Side-chain replacements in a minibinder against an AMMECR1 domain-containing protein

The target is an AMMECR1 domain-containing protein from Pezizomycotina.

Target sequence: MATTDHCLVCFEALDAHLNHRKALDLEEIQEKLAHASAPKALDDPTLQHLVVPDASTSSSSSSTSLSVSTPATSTSSLPIAPTSAPLFVTWNTMEDGEASLRGCIGTFEAQDLSEGIAEYALVSALQDTRFSPIRKTELPSLQVAVTLLTDFEEVDDMFDWEIGVHGIRLSFYDRGRRYGSTYLPDVASEQGWTKDETLFSLIRKAGWMGSRGRWKDLELKVTRYQGKKTTLEYADFKKWRDSLKE

Starting binder sequence: NIIDYVFFEGNENTKARKELFEKLRELKEKSNLSLEEQLEIMIEEFEKVKIKGSKESLKNFFQIGFFILFDEDLSEEESEKYTEELIKILQ

The predicted pose of the binder on its target:
């Protein structure tokens, strides 16, 4: 599951790039967050909502804020082995509390998170061809979301998945041709689609142009997966970054 | 390419799109409407949403609307005709 330190990496990479400075990497950010959690404590009000959650234990969904996670990384002297996962980084522009998409790039191939999060943060901000590159003046309006993809399972029933929880990858053959396509977990829920509508849309996205009344005759190979987002807004990153000067 | 295939941008359209699909499903449940009446209602509802996007994004959006309203296929000619009419009306 993505954590707040992954979101900090994204903003650090982009802010450093746009301001022509060297970016802190994931391990450096984790170390600085661990020092803020030391026994002298979290009395600093700028860091209290940025407590680093343990990536291995965040199955609790009672809050996406930092207060829910118990840091299991109190042993700050031990190196934490990097994890690998497929990932997506999303940039949103925030206006009046509403998010609109500004860039979103990722990969289904597992990436070493120590380098991959920063890489895709920059690609999503600067090289998503649907949008112009993000400029420095936009930083204050940004929200970042990090999505790590997990729990890939092939299912026997093409409907054995949950809207709002699962992304879907499907493939099938028709008249000797292979078709395949995917939607990320948020797509069906954000569009307001049912499962039938989502599967049909995936079949059309794959390029199949057969009779829509016959689509359930296709032998679909369906894989479900998960990808929960963790978000951070620039203001919270800025508070954290400024706290490092003290 | 690794780009996330999200059809739409911005939140101002998300609620309206959800309401549109809910209305289309209600119409299907309630009506003995002719094909022409269903298409007129579909056009009216799509105009309220004010969707913008590439031609491919709009075609996919309309295909979902057709999927909701009609149990049987439109002919290929009918589907293409109505899709082009809807694109003209919305753009």
């Amino acid at each position: 599951m993505a954590t707040t330190d992954h979101c900090l990496v994204c903003f650090e990479a982009l802010d450093a790039h746009l301001n022509h400075r060297k970016a802190l990497d994931l391990e450096e950010i984790q170390e600085k967050l661990a020092h803020a959690s030391a026994p002298k404590a979290l009395d600093d009000p700028t860091l209290q909502h940025l407590v680093v959650p343990d990536a291995s234990t965040s199955s609790s969904s009672s809050s996406t804020s930092l207060s829910v996670s118990t840091p299991a990384t109190s042993t700050s002297s031990l190196p934490i082995a990097p994890t690998s996962a497929p990932l997506f980084v999303t940039w949103n522009t925030m206006e009046d509390g509403e998010a609109s998409l500004r860039g979103c790039i990722g990969t289904f191939e597992a990436q070493d998170l120590s380098e991959g999060i920063a890489e895709y943060a920059l690609v999503s901000a600067l090289q998503d061809t649907r949008f112009s590159p993000i400029r420095k003046t936009e930083l204050p309006s940004l929200q970042v979301a990090v999505t790590l993809l997990t729990d890939f399972e092939e299912v026997d029933d093409m409907f054995d998945w949950e809207i709002g929880v699962h992304g879907i990858r499907l493939s099938f053959y028709d008249r000797g041709r292979r078709y395949g396509s995917t939607y990320l977990p948020d797509v069906a829920s954000e569009q307001g689609w049912t499962k039938d509508e989502t599967l049909f849309s995936l079949i059309r996205k794959a390029g199949w142009m057969g009779s829509r009344g016959r689509w359930k005759d296709l032998e679909l190979k369906v894989t479900r997966y998960q990808g929960k987002k963790t978000t951070l807004e620039y203001a919270d990153f800025k508070k954290w970054r400024d706290s490092l000067k003290e | 390419n690794i780009i996330d295939y999200v059809f739409f941008e911005g939140n101002e359209n998300t609620k309206a799109r959800k309401e549109l699909f809910e209305k289309l499903r209600e119409l299907k449940e309630k009506s003995n409407l002719s094909l022409e009446e269903q298409l007129e209602i579909m056009i009216e509802e799509f105009e309220k949403v004010k969707i913008k996007g590439s031609k491919e994004s709009l075609k996919n959006f309309f295909q979902i609307g057709f999927f909701i309203l009609f149990d049987e296929d439109l002919s290929e000619e009918e589907s293409e005709k109505y899709t082009e009419e809807l694109i003209k009306i919305l753009q």

All structures and binding outcomes here are computed predictions, with no laboratory measurements behind them.

Round 1. R25K replaces Arg25 in the binder's first helix, which forms a salt bridge with target Glu197, hydrogen-bonds to the Gly192 backbone and rests against Thr194. As a result, predicted affinity falls sharply, and the starting design stays. The variant cannot be placed reliably on the target. Lysine keeps the charge, but probably lacks the reach and the branched hydrogen-bonding group needed to hold both polar partners.

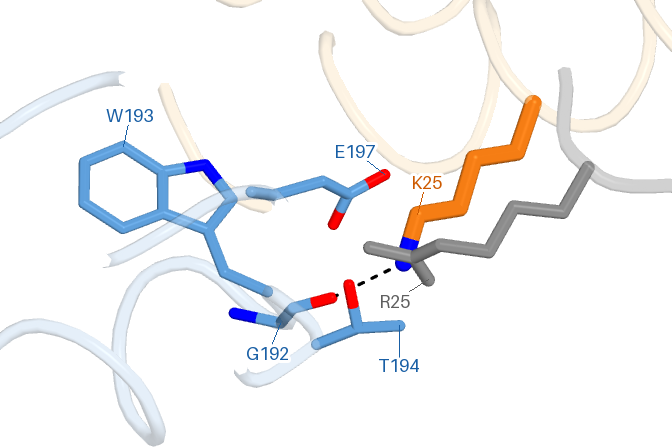
R25K near target Gly192, Trp193, Thr194 and Glu197, with the old side chain gray, the new one orange and target residues blue. These views use one predicted model apiece and draw its polar contacts as dashes; the discussion ignores those that don't recur across predictions.

Round 2. F21E changes binder Phe21, one helical turn earlier, which packs against target Trp193. The replacement is predicted to hurt binding severely and is dropped. No dependable binding pose emerges. Glutamate removes an aromatic contact and brings negative charge near target Glu197, and either could explain the loss.

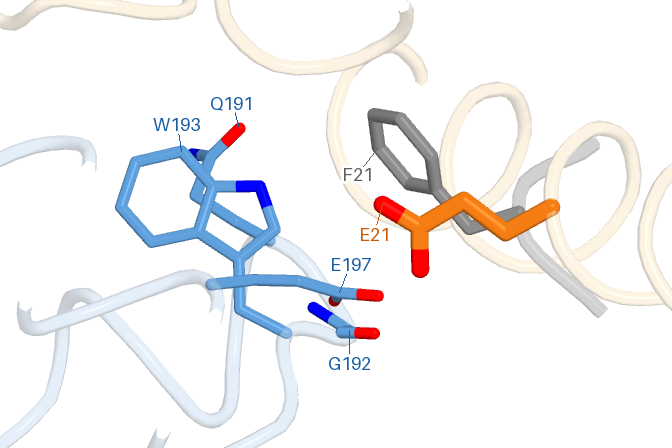
F21E overlaid on the earlier pose, with target Gln191, Gly192, Trp193 and Glu197.

Round 3. F7Y adds a hydroxyl to Phe7, which lies in the binder's opening loop against target Tyr183 and Trp193. Set against the starting design, the variant is a stronger predicted binder and becomes the best design so far. Tyr7 keeps both partners. Elsewhere some contacts lapse, while binder Glu76 gains a salt bridge with target Arg204 and binder Leu74 a backbone hydrogen bond to Arg212. The hydroxyl shows no bond of its own, so the benefit may come from a small shift in seating.

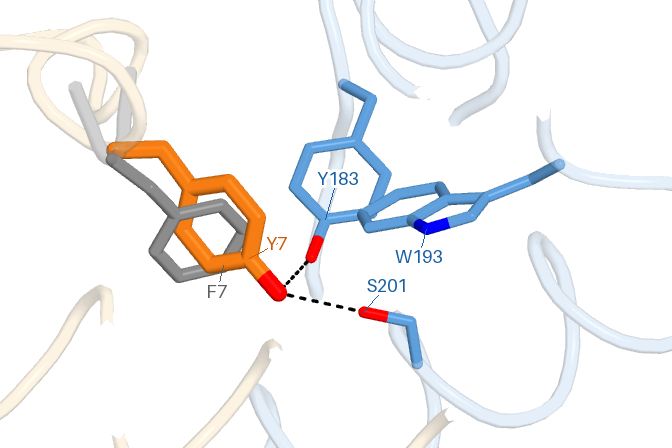
F7Y with target Tyr183, Trp193 and Ser201.

Round 4. I64V shortens Ile64 in the binder's third helix, where it touches target Trp193, Glu197 and Ser201. The binding outlook is likely neutral, and the replacement is set aside. Val64 loses Ser201 but retains the other two partners, which apparently suffices.

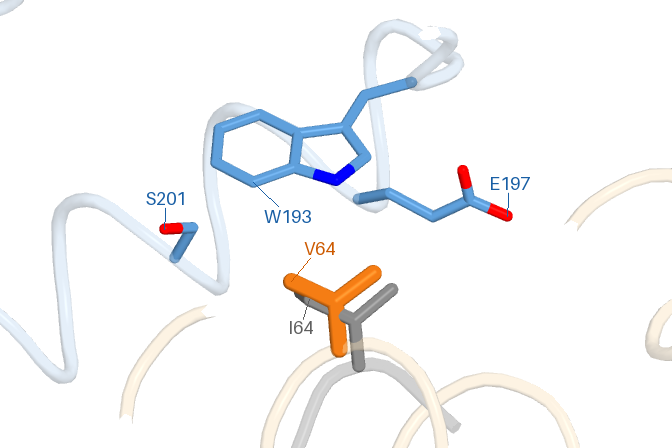
I64V with target Trp193, Glu197 and Ser201.

Round 5. F67Y alters Phe67 in the same binder helix, which lies against target Asp196, Glu197, Phe200 and Trp215. The computed verdict is neutral, so the best design so far is unchanged. Tyr67 keeps this packing, reaches Arg212 and hydrogen-bonds to Asp196 and Trp215. Binder Ile64 loses its contact with Glu197, which may offset the new bonds.

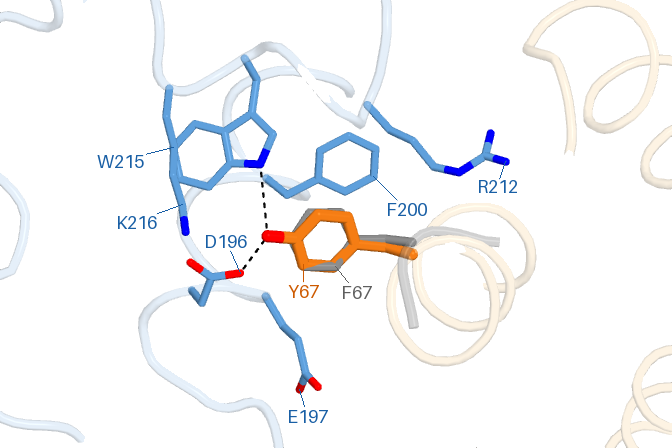
F67Y with target Asp196, Glu197, Phe200, Arg212, Trp215 and Lys216.

Round 6. T14P replaces Thr14 in the binder's first helix, which only grazes target Glu190. With this replacement, predicted affinity decreases, and it is discarded. Pro14 brushes Glu98 and Glu190, while the distant binder Glu76 loses contacts with target Ser211 and Arg212. Proline lacks a backbone amide hydrogen and may distort the helix.

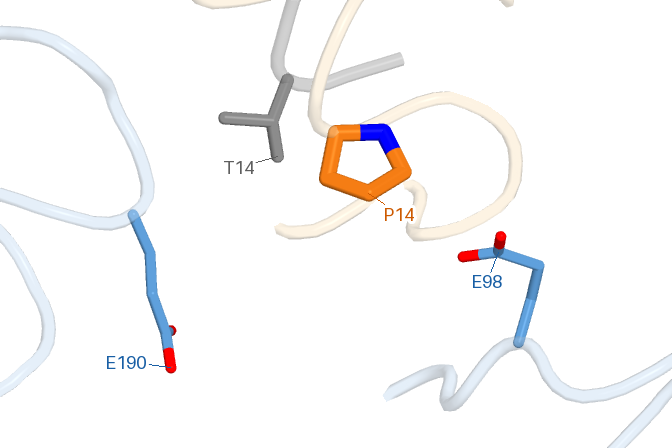
T14P with target Glu98 and Glu190.

Round 7. I64V and F67Y are now combined, at binder positions that touch target Trp193, Glu197 and Ser201, and Asp196, Glu197, Phe200 and Trp215, respectively. Together they are predicted to help binding, and both are carried forward. Val64 retains all three partners, and Tyr67 keeps its packing while hydrogen-bonding to Asp196 and Trp215. Neither replacement helps alone, so the gain belongs to the pair. The smaller valine may let the helix settle while tyrosine makes its bonds.

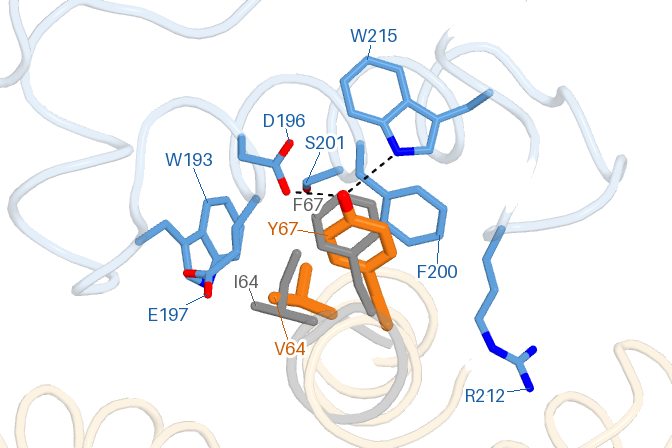
I64V and F67Y with target Trp193, Asp196, Glu197, Phe200, Ser201, Arg212 and Trp215.

Round 8. I68V trims Ile68 in the binder's third helix, which rests on target Glu197. Compared with the best design so far, the variant is a roughly equivalent predicted binder and is not kept. Val68 makes the same contact, suggesting that the extra methyl group contributes little.

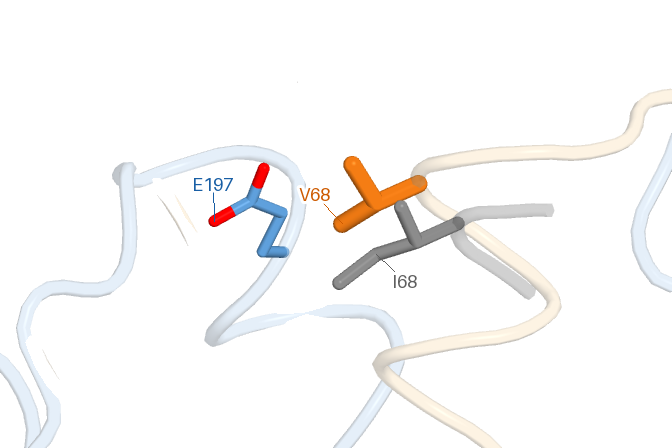
I68V with target Glu197.

Round 9. I3A replaces Ile3 in the binder's opening loop, which packs on target Phe88 and Leu184 and forms a backbone hydrogen bond to Arg130. Little change in binding is expected, and Ile3 stays. Ala3 keeps only the backbone bond, but neighboring binder Ile2 takes over the packing and also reaches Phe108. The loop appears flexible enough to compensate.

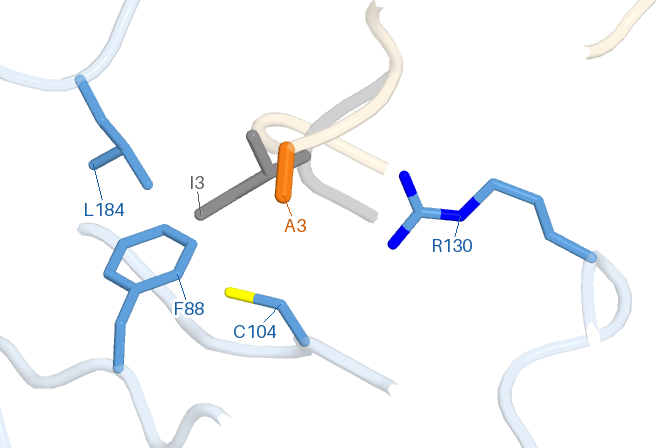
I3A with target Phe88, Cys104, Arg130 and Leu184.

Round 10. Y5W and E76W are made together. Binder Tyr5, in the opening loop, lightly brushes target Leu101 and Arg130. Binder Glu76, in the fourth helix, forms salt bridges with target Arg204 and Arg212, touches Ser211 and hydrogen-bonds to the Arg212 backbone. The predicted verdict is no net change, and neither is adopted. Trp5 packs on Arg130 and Lys205. Trp76 gives up the salt bridges but lies against Phe200, Arg204, Trp208, Met209 and Arg212, and bonds to the Trp208 and Gly210 backbones. New packing may balance lost charge pairing, although the two replacements cannot be judged separately.

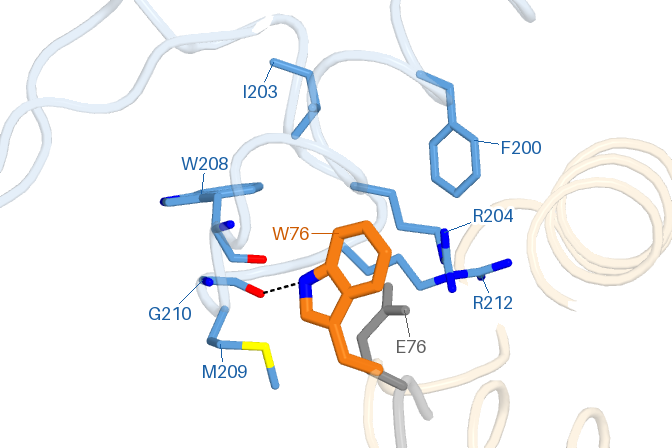
E76W with target Phe200, Ile203, Arg204, Trp208, Met209, Gly210 and Arg212, the old binder overlaid on the new pose.

Round 11. F61W enlarges Phe61 in the binder's third helix, which makes only marginal contact with target Gln191. Predicted affinity holds, and the replacement is not retained. Trp61 hydrogen-bonds to Gln191, but such a bond may do little more than replace one to water.

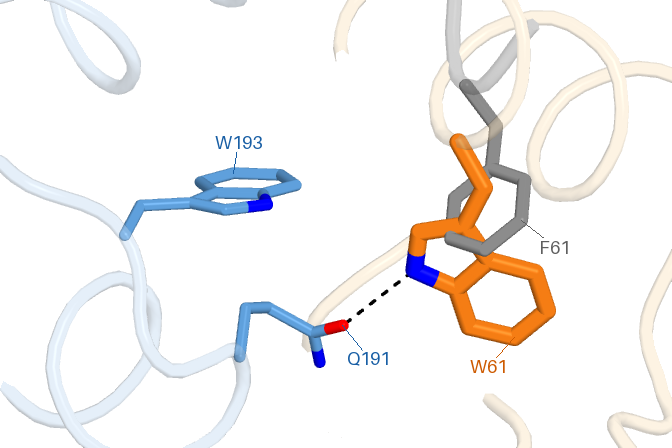
F61W with target Gln191 and Trp193.

Round 12. R25M returns to binder Arg25, still bonded to the target's Gly192 backbone and paired with Glu197. This replacement is predicted to damage binding badly, so arginine remains. The variant has no trustworthy pose. Methionine is long but can form neither interaction. Together with the lysine result, this suggests that the site needs arginine's guanidinium group, since neither charge nor a long chain is enough.

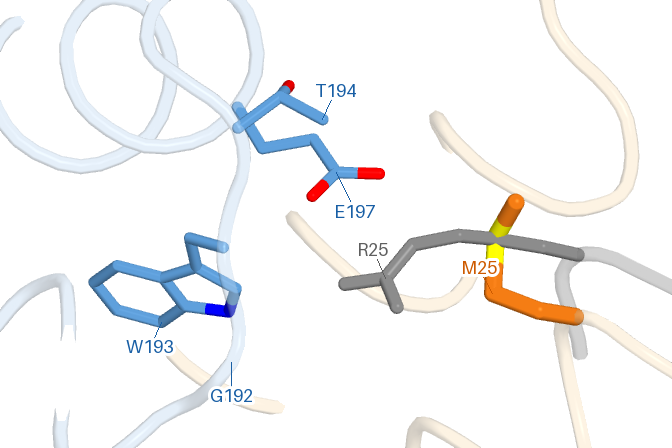
R25M with target Gly192, Trp193, Thr194 and Glu197.

Round 13. N60A shrinks Asn60 in the binder's third helix, which touches target Ser201 and hydrogen-bonds to its side chain and backbone. The variant is a stronger predicted binder than the best design so far and takes its place. Ala60 bonds to Ser201 through its own backbone and packs on Lys205. Binder Tyr7 gains contacts with target Cys104 and Leu184, and binder Phe8 with Gln191. Removing the polar side chain may allow a closer fit, and alanine also favors helices.

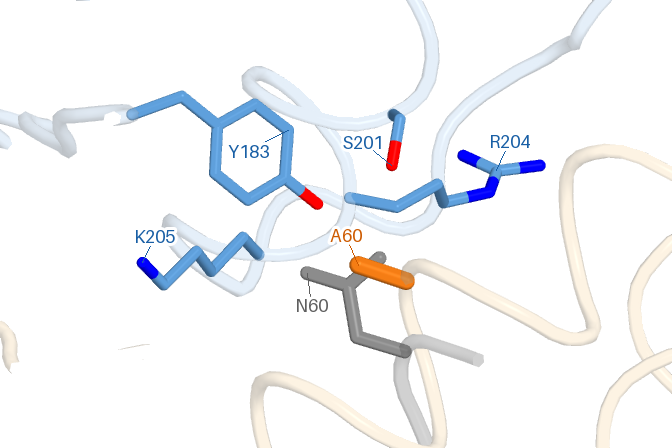
N60A with target Tyr183, Ser201, Arg204 and Lys205.

Round 14. E12R reverses the charge of Glu12 in the binder's first helix, which has no lasting contact with the target. The outlook for binding is likely unchanged, and Glu12 stays. Arg12 merely skims target Ser100, so the position is probably too peripheral for its charge to matter.

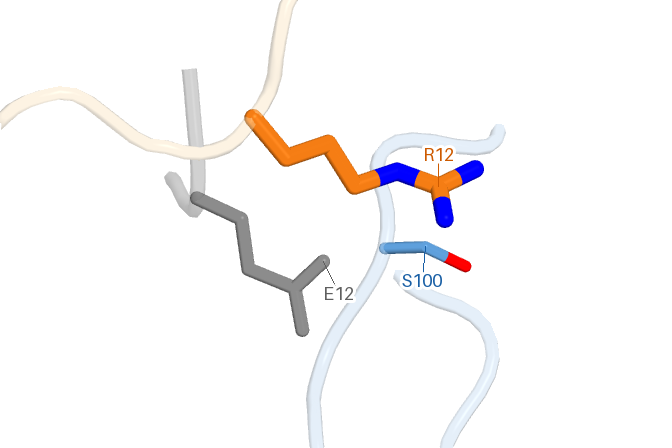
E12R with target Ser100, the old binder overlaid on the new pose.

Round 15. A60P replaces binder Ala60, which bonds through its backbone to target Ser201 and touches Lys205. The computed result is neutral, and alanine is kept. Pro60 preserves both interactions and adds packing on Ser201 and Arg204, while binder Tyr7 loses Cys104 and Leu184. The position seems to accept either compact, nonpolar residue.

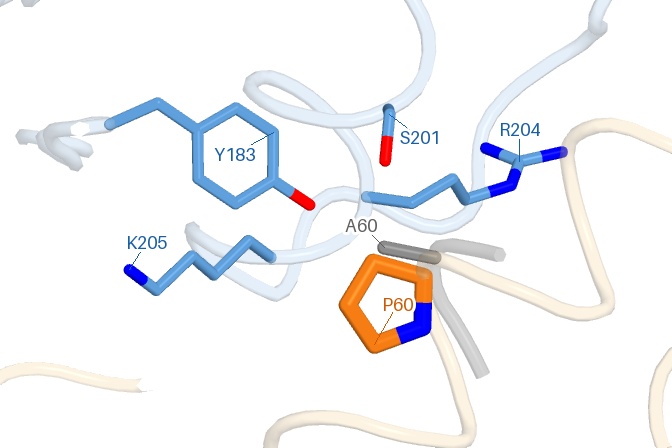
A60P with target Tyr183, Ser201, Arg204 and Lys205.

The best design overall comes from round 13 and carries F7Y, N60A, I64V and F67Y. It is predicted to bind far better than the starting design, with a confidently modelled interface.

Final binder sequence: NIIDYVYFEGNENTKARKELFEKLRELKEKSNLSLEEQLEIMIEEFEKVKIKGSKESLKAFFQVGFYILFDEDLSEEESEKYTEELIKILQ

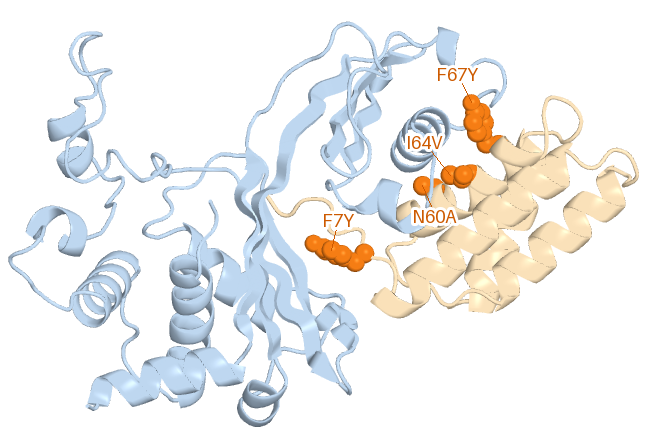
The final complex, with the target pale blue, the binder pale orange and side chains that differ from the start as orange spheres.

The predictions favor a binder that grips the target from Gln191 to Trp215, centered on Trp193 and Glu197. The first helix needs Arg25 to bridge the Gly192 backbone and Glu197, and does best with aromatic Phe21 against Trp193. On the third helix, the predictions favor a compact nonpolar residue at 60 beside target Ser201 and Lys205, and Val64 paired with Tyr67, which bonds to target Asp196 and Trp215. Tyrosine is preferred to phenylalanine at binder position 7. Binder Glu76 complements target Arg204 and Arg212, though it is not clearly essential, and binder positions 3, 12, 61 and 68 tolerate the replacements tried. The changes to avoid, by these predictions, are lysine or methionine at 25, glutamate at 21 and proline at 14.